A protein surface built from helices and short loops poses a mixed chemical problem. Greasy side chains lie right beside charged and polar ones, and a binder has to cover the first kind without stranding the second away from water. The surface in this case belonged to phosphoribosyl-ATP pyrophosphatase from Coriobacteriia, possibly just one domain of it, and the binder was a nanobody. All structures and binding effects described here are computed estimates, untested by experiment.

Target sequence: MGERTANVQPGNIGETITGLAQVIAARRDASPEKSYTARLLQGGEDYVLKKVCEEAVEVALACKDNDHDHIRYEAADLVYHLMVVLERYGVGIDELAGELDARRH

Starting nanobody: QVQLQESGGGLVQPGGSLRLSCAASGFLFQYLDMRWYRQAPGEEREFVAFIGALRGRTNYADSVKGRFTISRDNGKNTLYLQMNSLKPEDTAVYFCVAEEYYEPPSWGQGTQVTVSS

A model of the two together, with the target as the first chain:
């Protein structure tokens, strides 16, 4: 957790998600010894898939603790790891947006 | 990882100016949040200035506000610190630092700034 969560400034979610997706994609060929994202993209698939499940559980636990900053912290981790999964399996965030938009019925 | 190299330090009289540069190579510079830190002998590293990646937000330590200006040129992969109205208290090794999403920060080797009569 640490004190860094107490100093988080608001951002623009659309710009952040767009930039993060580009950074994740750019790390496909980075060295897994030096890049955590590259390790997730290139390593065994169970490793990244398990991380997504773990972070989802952490979000739930933070919610049960009623801890606002911790919820934000764990939700960010979940979103990040989910986006790595999407990149690993070739699903663009524009496809995700289309899927969500299709649910306006 | 991004590799960082500072330059532009030196000896300057009080009231003088210096411009520090930090050349970056490697990963996508435009997506890096960049900072300057400084460390005087026997002191802990001290935050000096911040410039954000996407919107270029800046933030400064109170001790340098109005005197120092952080900037970046993404076309040249270079971070700058313009230091005006220098005081002896500004004497330190200045480091540039790059922060990436979910990666450890990268630090330069530092450049010495000495403000003395």
């Amino acid at each position: 957790m640490g004190e860094r969560t107490a100093n988080v400034q608001p951002g623009n979610i659309g710009e952040t998600i767009t930039g993060l997706a580009q950074v994740i994609a750019a790390r496909r060929d980075a060295s897994p010894e030096k890049s955590y994202t590259a390790r997730l993209l290139q390593g065994g698939e169970d490793y990244v898939l398990k991380k997504v499940c773990e972070e989802a559980v952490e979000v739930a636990l933070a919610c049960k603790d009623n801890d606002h900053d911790h919820i934000r912290y764990e939700a960010a981790d979940l979103v990040y790891h989910l986006m790595v999964v999407l990149e690993r399996y070739g699903v663009g965030i524009d496809e995700l947006a289309g899927e969500l938009d299709a649910r306006r019925h | 990882q991004v590799q960082l190299q500072e330059s532009g330090g030196g000896l300057v009289q009080p009231g003088g100016s210096l411009r520090l540069s930090c050349a970056a190579s490697g990963f996508l510079f435009q997506y890096l949040d960049m900072r300057w830190y400084r460390q005087a002998p026997g002191e802990e590293r001290e935050f000096v200035a911040f410039i954000g990646a996407l919107r270029g937000r800046t933030n400064y330590a109170d001790s340098v506000k109005g005197r120092f200006t952080i900037s970046r040129d993404n076309g040249k992969n270079t971070l700058y610190l313009q230091m005006n109205s220098l005081k002896p208290e500004d004497t330190a090794v200045y480091f540039c630092v790059a922060e990436e999403y979910y990666e450890p920060p990268s630090w330069g080797q530092g450049t010495q700034v000495t403000v003395s009569s």

Residues are numbered sequentially along each chain, with no antibody scheme. A script chose the edits and applied them to the best design so far, beginning with this nanobody, which had no reliable modeled position on the target.

The first design carried Y101->W in the binder's CDR3 loop. Predicted binding was greatly enhanced. A defined complex emerged, with W101 lying against the target's helical G19, L20 and V23 and its backbone hydrogen bonding to the target's R27. Glycine leaves room on a helix face, and the broad indole ring probably covered that space and its greasy neighbors better than tyrosine could. The edit was kept.

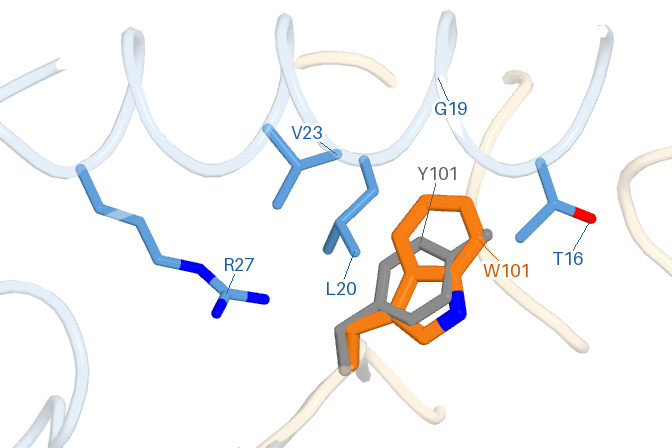
Y101->W beside target T16, G19, L20, V23 and R27, with the old side chain in gray, the new one in orange and target residues in blue. Here and below, any dashes link polar atoms that lie close in one sampled model; only those that persist from model to model count as bonds in the text.

Carrying Y31->D in CDR1 and L54->F in CDR2, the binder was predicted to interact far more weakly than the best design so far. Y31 had rested on the target's G19, Q22 and V23 and hydrogen bonded to Q22, while L54 had touched the target's E15 and T16. No dependable complex remained. Aspartate is a poor substitute for a ring on a greasy patch, though the bulkier phenylalanine may also have contributed.

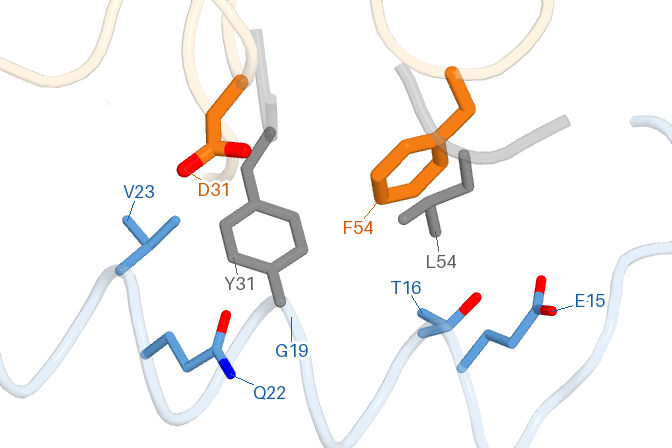
Y31->D and L54->F near target E15, T16, G19, Q22 and V23.

For F27->I in CDR1 with Y102->W in CDR3, the computed verdict was improved binding. The binder's I27 touched the target's A26, just as F27 had. W102 kept the tyrosine's contacts with the target's Y36 and Y80 and its hydrogen bond to D77, and now also lay against A76 and D77. Tryptophan offers a larger ring while still donating a hydrogen bond, a plausible advantage, although neither edit was tested alone. Both were carried forward.

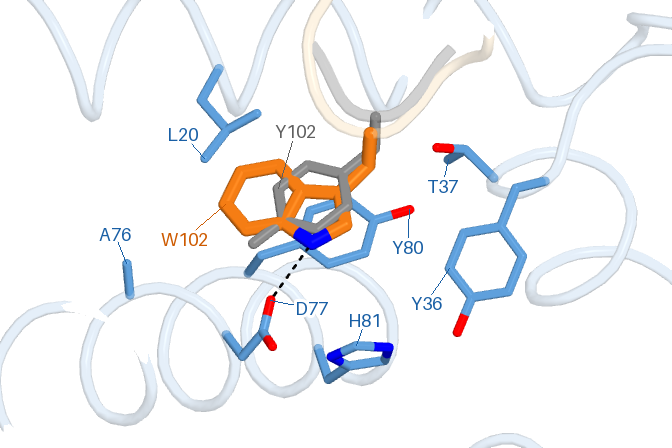
Y102->W among target L20, Y36, T37, A76, D77, Y80 and H81.

Next came Y31->F with the CDR3 edit E103->G. Modeled binding fell sharply, and the nanobody no longer settled in a reliable position. E103 had formed a salt bridge with the target's R27 and hydrogen bonds to S35, T37 and the backbone of Y36 and T37. Glycine has no side chain to do any of this, and phenylalanine lacks the hydroxyl Y31 could offer the target's Q22, so both edits removed polar groups.

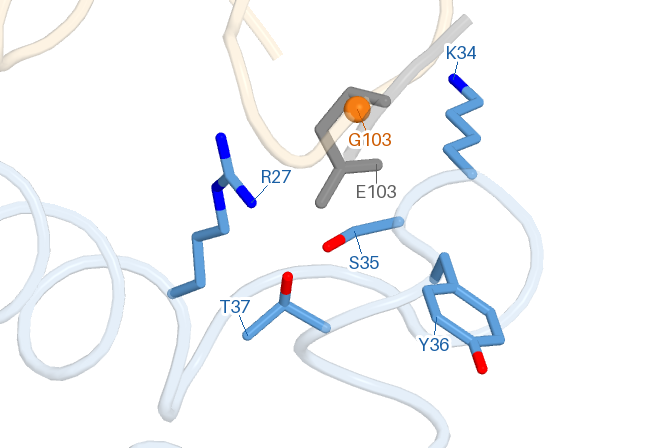
E103->G laid onto the earlier design's pose, with target R27, K34, S35, Y36 and T37.

With Y31->R and L54->F, the expected interaction was much weaker than that of the best design so far. The model could not place this binder with any certainty. Arginine can make hydrogen bonds, but it is charged and flexible, and may have been a poor cover for the target's G19 and V23. Because L54->F also accompanied the earlier aspartate, its share of the damage remained unclear.

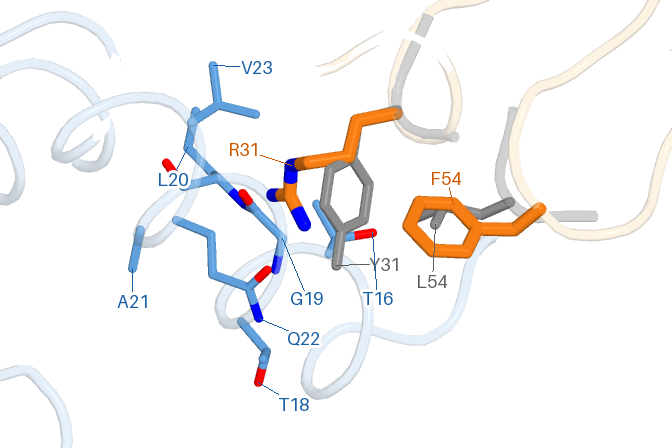
Y31->R and L54->F overlaid on the earlier design's pose, near target T16, G19, L20, Q22 and V23.

The predicted verdict on W101->D was greatly reduced binding. This edit alone was enough to dissolve the well-defined complex. A small charged group had replaced the ring that covered the target's G19, L20 and V23. Carboxylates are costly to pull out of water, and those side chains offered nothing in return, which supported the idea that this spot needed a large nonpolar surface.

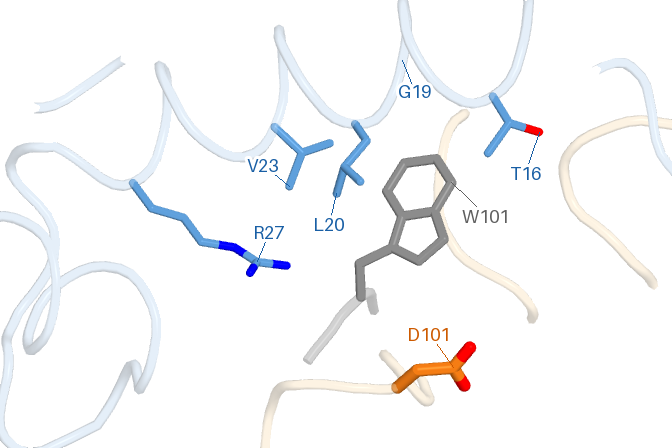
W101->D placed on the earlier design's pose, facing target T16, G19, L20, V23 and R27.

Another design combined A53->G and R55->S in CDR2. Binding was enhanced in the model. The binder's position 53 had no lasting contact before or after, and R55 had only grazed the target's P10, G11 and N12, which serine did not engage. Elsewhere, the binder's Q1 gained a hydrogen bond to the backbone of the target's K34, while its I27 left the target's A26. The contacts gave no clear explanation for the gain. Both edits were kept.

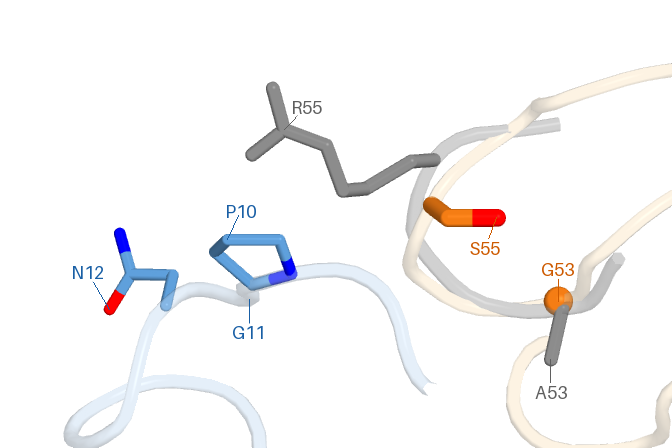
R55->S and A53->G with target P10, G11 and N12.

Bearing L28->T in CDR1 and E103->M, the binder formed a far weaker predicted interaction than the best design so far. L28 had touched the target's Q22 and V23, whereas threonine reached only V23. Methionine lay against the target's R27, K34 and S35 but made none of glutamate's polar bonds, and the binder's Q1 lost its hydrogen bond too. Filling the space at position 103 was apparently not enough, though the shorter residue at 28 may have added to the loss.

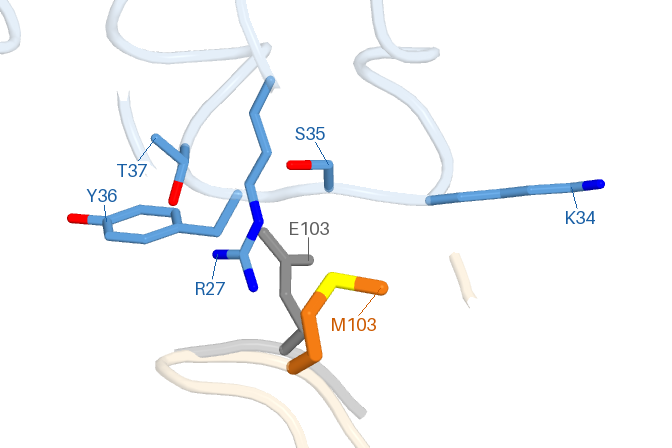
E103->M beside target R27, K34, S35, Y36 and T37.

For L28->I with Y31->R, the modeled verdict was much poorer binding. The two original residues had shared the target's Q22 and V23, and without them no trustworthy complex formed. Isoleucine is as greasy as leucine but branches closer to the backbone, while arginine brings a charge. That made arginine the likelier culprit, now seen without L54->F, although still not in isolation.

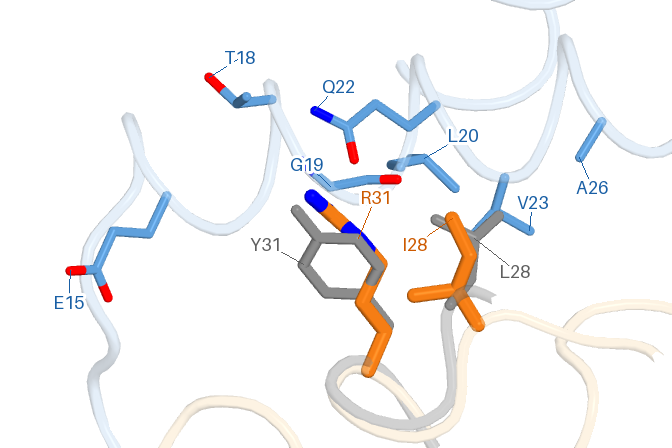
Y31->R and L28->I superimposed on the earlier design's pose, near target G19, Q22, V23 and A26.

The same binder positions then took L28->Y and Y31->F. Predicted binding was diminished, but the complex held. F31 still covered the target's G19, Q22 and V23, without the hydrogen bond to Q22. Y28 touched the target's V23 and A26 in place of Q22 and V23, and the binder's L54 lost contact with the target's E15. Since phenylalanine could sit at position 31, the earlier collapse with Y31->F and E103->G probably owed more to the glycine.

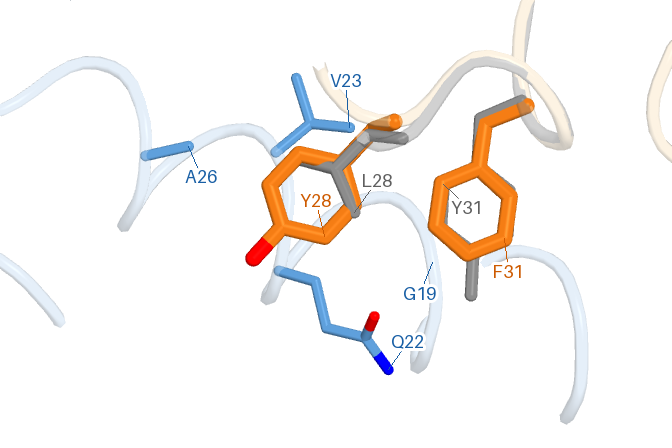
Y31->F and L28->Y against target G19, Q22, V23 and A26.

With E100->Q and E103->N in CDR3, the computed interaction was far weaker than that of the best design so far. Both glutamates had formed salt bridges with the target's R27. Q100 only brushed that arginine, and N103 touched it without any of the hydrogen bonds to the target's S35, Y36 and T37. Amides are polar but neutral, so the result suggested that negative charge mattered here, perhaps along with the reach that asparagine gave up.

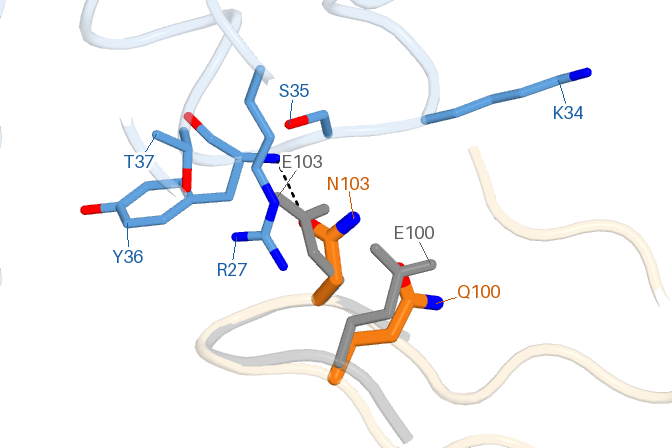
E103->N and E100->Q near target R27, K34, S35, Y36 and T37.

The verdict on L54->G with W101->N was a steep drop in expected binding. No convincing arrangement of the two proteins survived. Glycine removed the side chain that had met the target's E15 and T16, and asparagine left little to cover the target's G19, L20 and V23. The result fitted a need for a large ring at position 101 even when the replacement was uncharged, but the glycine could have contributed.

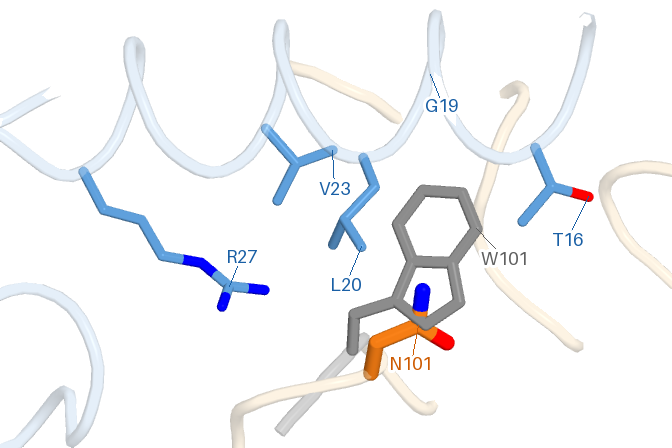
W101->N laid onto the earlier design's pose, with target T16, G19, L20, V23 and R27.

L28->M was then paired with L54->P. Modeled binding was greatly diminished. Methionine preserved the contacts with the target's Q22 and V23, and the binder's I27 returned to the target's A26. Proline, however, made no lasting contact where leucine had met the target's E15 and T16. Proline also restricts the backbone and may have reshaped CDR2, making it the more plausible cause.

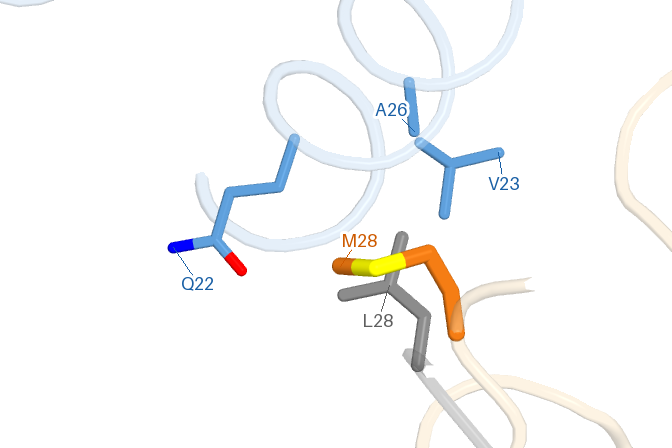
L28->M beside target Q22, V23 and A26.

Carrying L28->S and the CDR2 edit R57->V, the binder was expected to hold the target more weakly than the best design so far. Serine scarcely reached the target's V23, and valine lost the contact R57 had made with the target's Q9. The binder's I27 regained the target's A26, while Q1 lost its backbone hydrogen bond to the target's K34. Both replacements were shorter and seemed to leave parts of the site uncovered.

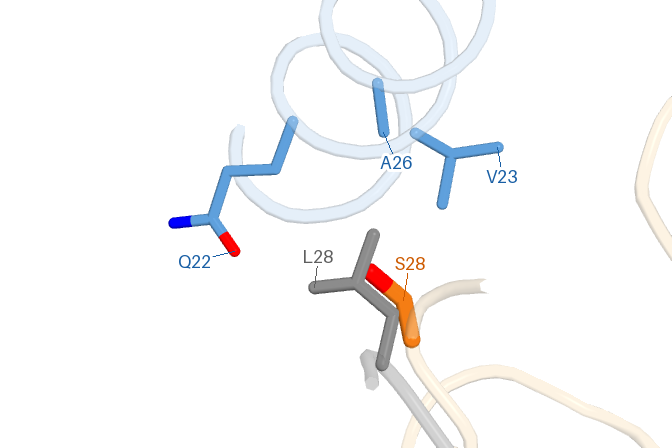
L28->S near target Q22, V23 and A26.

For R57->Y with E103->W, the predicted verdict was severely reduced binding. Tyrosine kept the contact with the target's Q9. W103 leaned on the target's R27, K34 and S35, but glutamate's salt bridge and hydrogen bonds were gone. The binder's W102 gained a backbone hydrogen bond to R27, and its Q1 came away from K34. Bulk apparently could not replace a carboxylate in this polar spot.

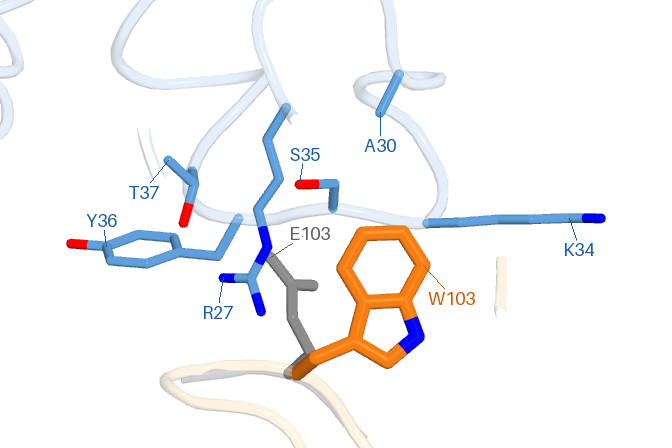
E103->W among target R27, A30, K34, S35, Y36 and T37.

A further design joined L28->A and R57->K. Computed binding was diminished. Alanine made only glancing contact with the target's V23, and lysine, despite keeping the positive charge, did not stay on the target's Q9. Again the binder's I27 picked up the target's A26 and Q1 lost its hydrogen bond. The resemblance to the serine and valine design suggested that size or shape mattered at one or both positions.

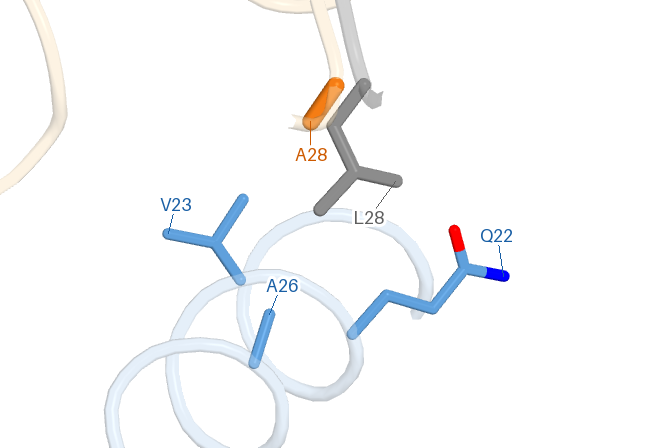
L28->A with target Q22, V23 and A26.

With L54->R and E103->F, the modeled interaction was far weaker than that of the best design so far. Arginine might in principle have paired with the target's E15, but no reliable complex formed in which to see it. Phenylalanine could supply neither a charge for the target's R27 nor acceptors for the hydrogen bonds around T37. Either edit might have been responsible.

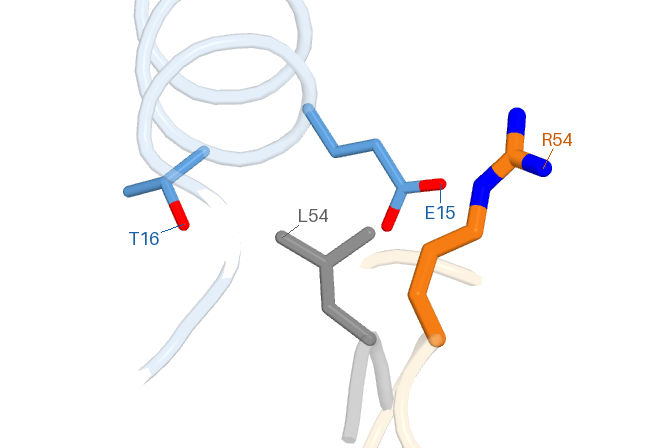
L54->R overlaid on the earlier design's pose, beside target E15 and T16.

The computed verdict on E103->T alone was reduced binding. Threonine merely grazed the target's K34, making none of the bonds to R27, S35, Y36 and T37, and the binder's Q1 lost its hydrogen bond as well. A short, neutral side chain seemed unable to do glutamate's job. The drop was smaller than in the paired designs that changed position 103, so their partner edits or the particular replacements probably added to the cost.

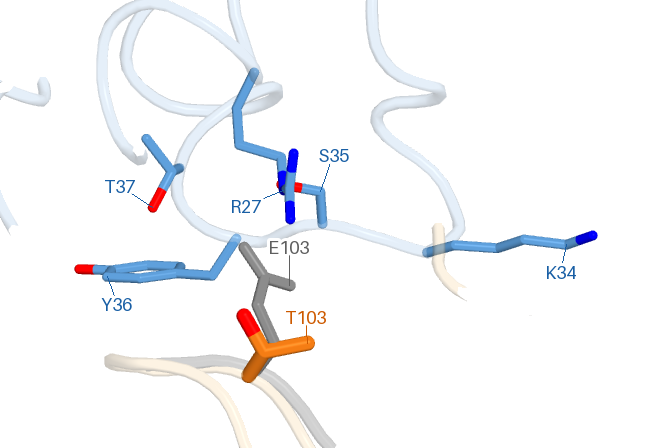
E103->T near target R27, K34, S35, Y36 and T37.

W101->R was combined with E103->L. Predicted binding was greatly diminished, and the binder had no dependable position. The pair reversed the chemistry of the CDR3 loop, offering a charge to the target's greasy L20 and V23 and a hydrocarbon to its polar R27, S35 and T37. Both mismatches probably counted.

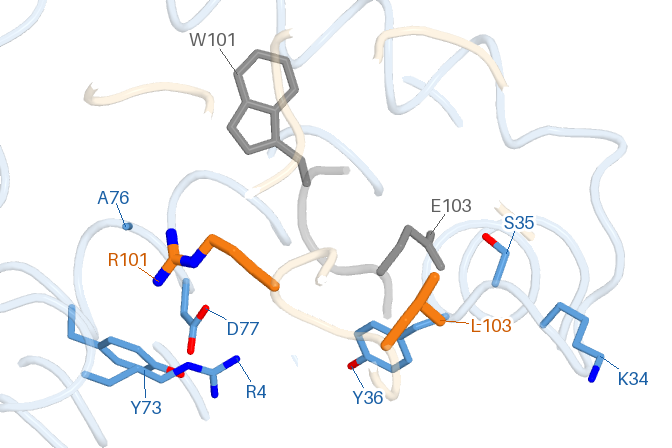
E103->L and W101->R with target R4, K34, S35, Y36, Y73, A76 and D77.

The best design overall carried Y101->W, F27->I, Y102->W, A53->G and R55->S. It was predicted to bind far better than the starting nanobody, with a confidently modeled interface.

Final nanobody: QVQLQESGGGLVQPGGSLRLSCAASGILFQYLDMRWYRQAPGEEREFVAFIGGLSGRTNYADSVKGRFTISRDNGKNTLYLQMNSLKPEDTAVYFCVAEEWWEPPSWGQGTQVTVSS

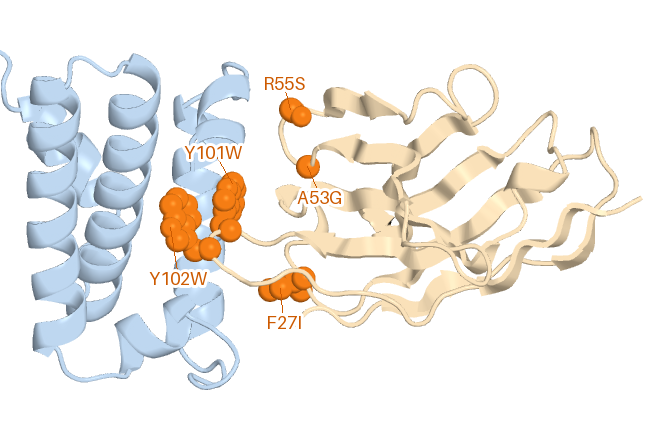
The whole final complex, with the target in pale blue, the binder in pale orange and side chains that differ from the start as orange spheres.

The predictions favored a CDR3 that set large rings between acidic residues. Tryptophan at binder position 101 covered the target's G19, L20 and V23, and tryptophan at 102 met its L20, Y36, A76, D77 and Y80 while hydrogen bonding to D77. Glutamates at 100 and 103 paired with the target's R27, and E103 also bonded to S35, T37 and the backbone of Y36 and T37. Single edits gave the firmest evidence for positions 101 and 103.

Around that core, with less certainty because the edits came in pairs, the models preferred tyrosine at binder position 31 for the target's G19, Q22 and V23, leucine at 28 for Q22 and V23, leucine at 54 for E15 and T16, and arginine at 57 for Q9. The binder's framework Q1 added a hydrogen bond to the backbone of the target's K34. The changes to avoid, on these predictions, were small polar or charged residues at 101, charges at 31, short side chains at 28, replacing the leucine at 54, and giving up the carboxylate at 103.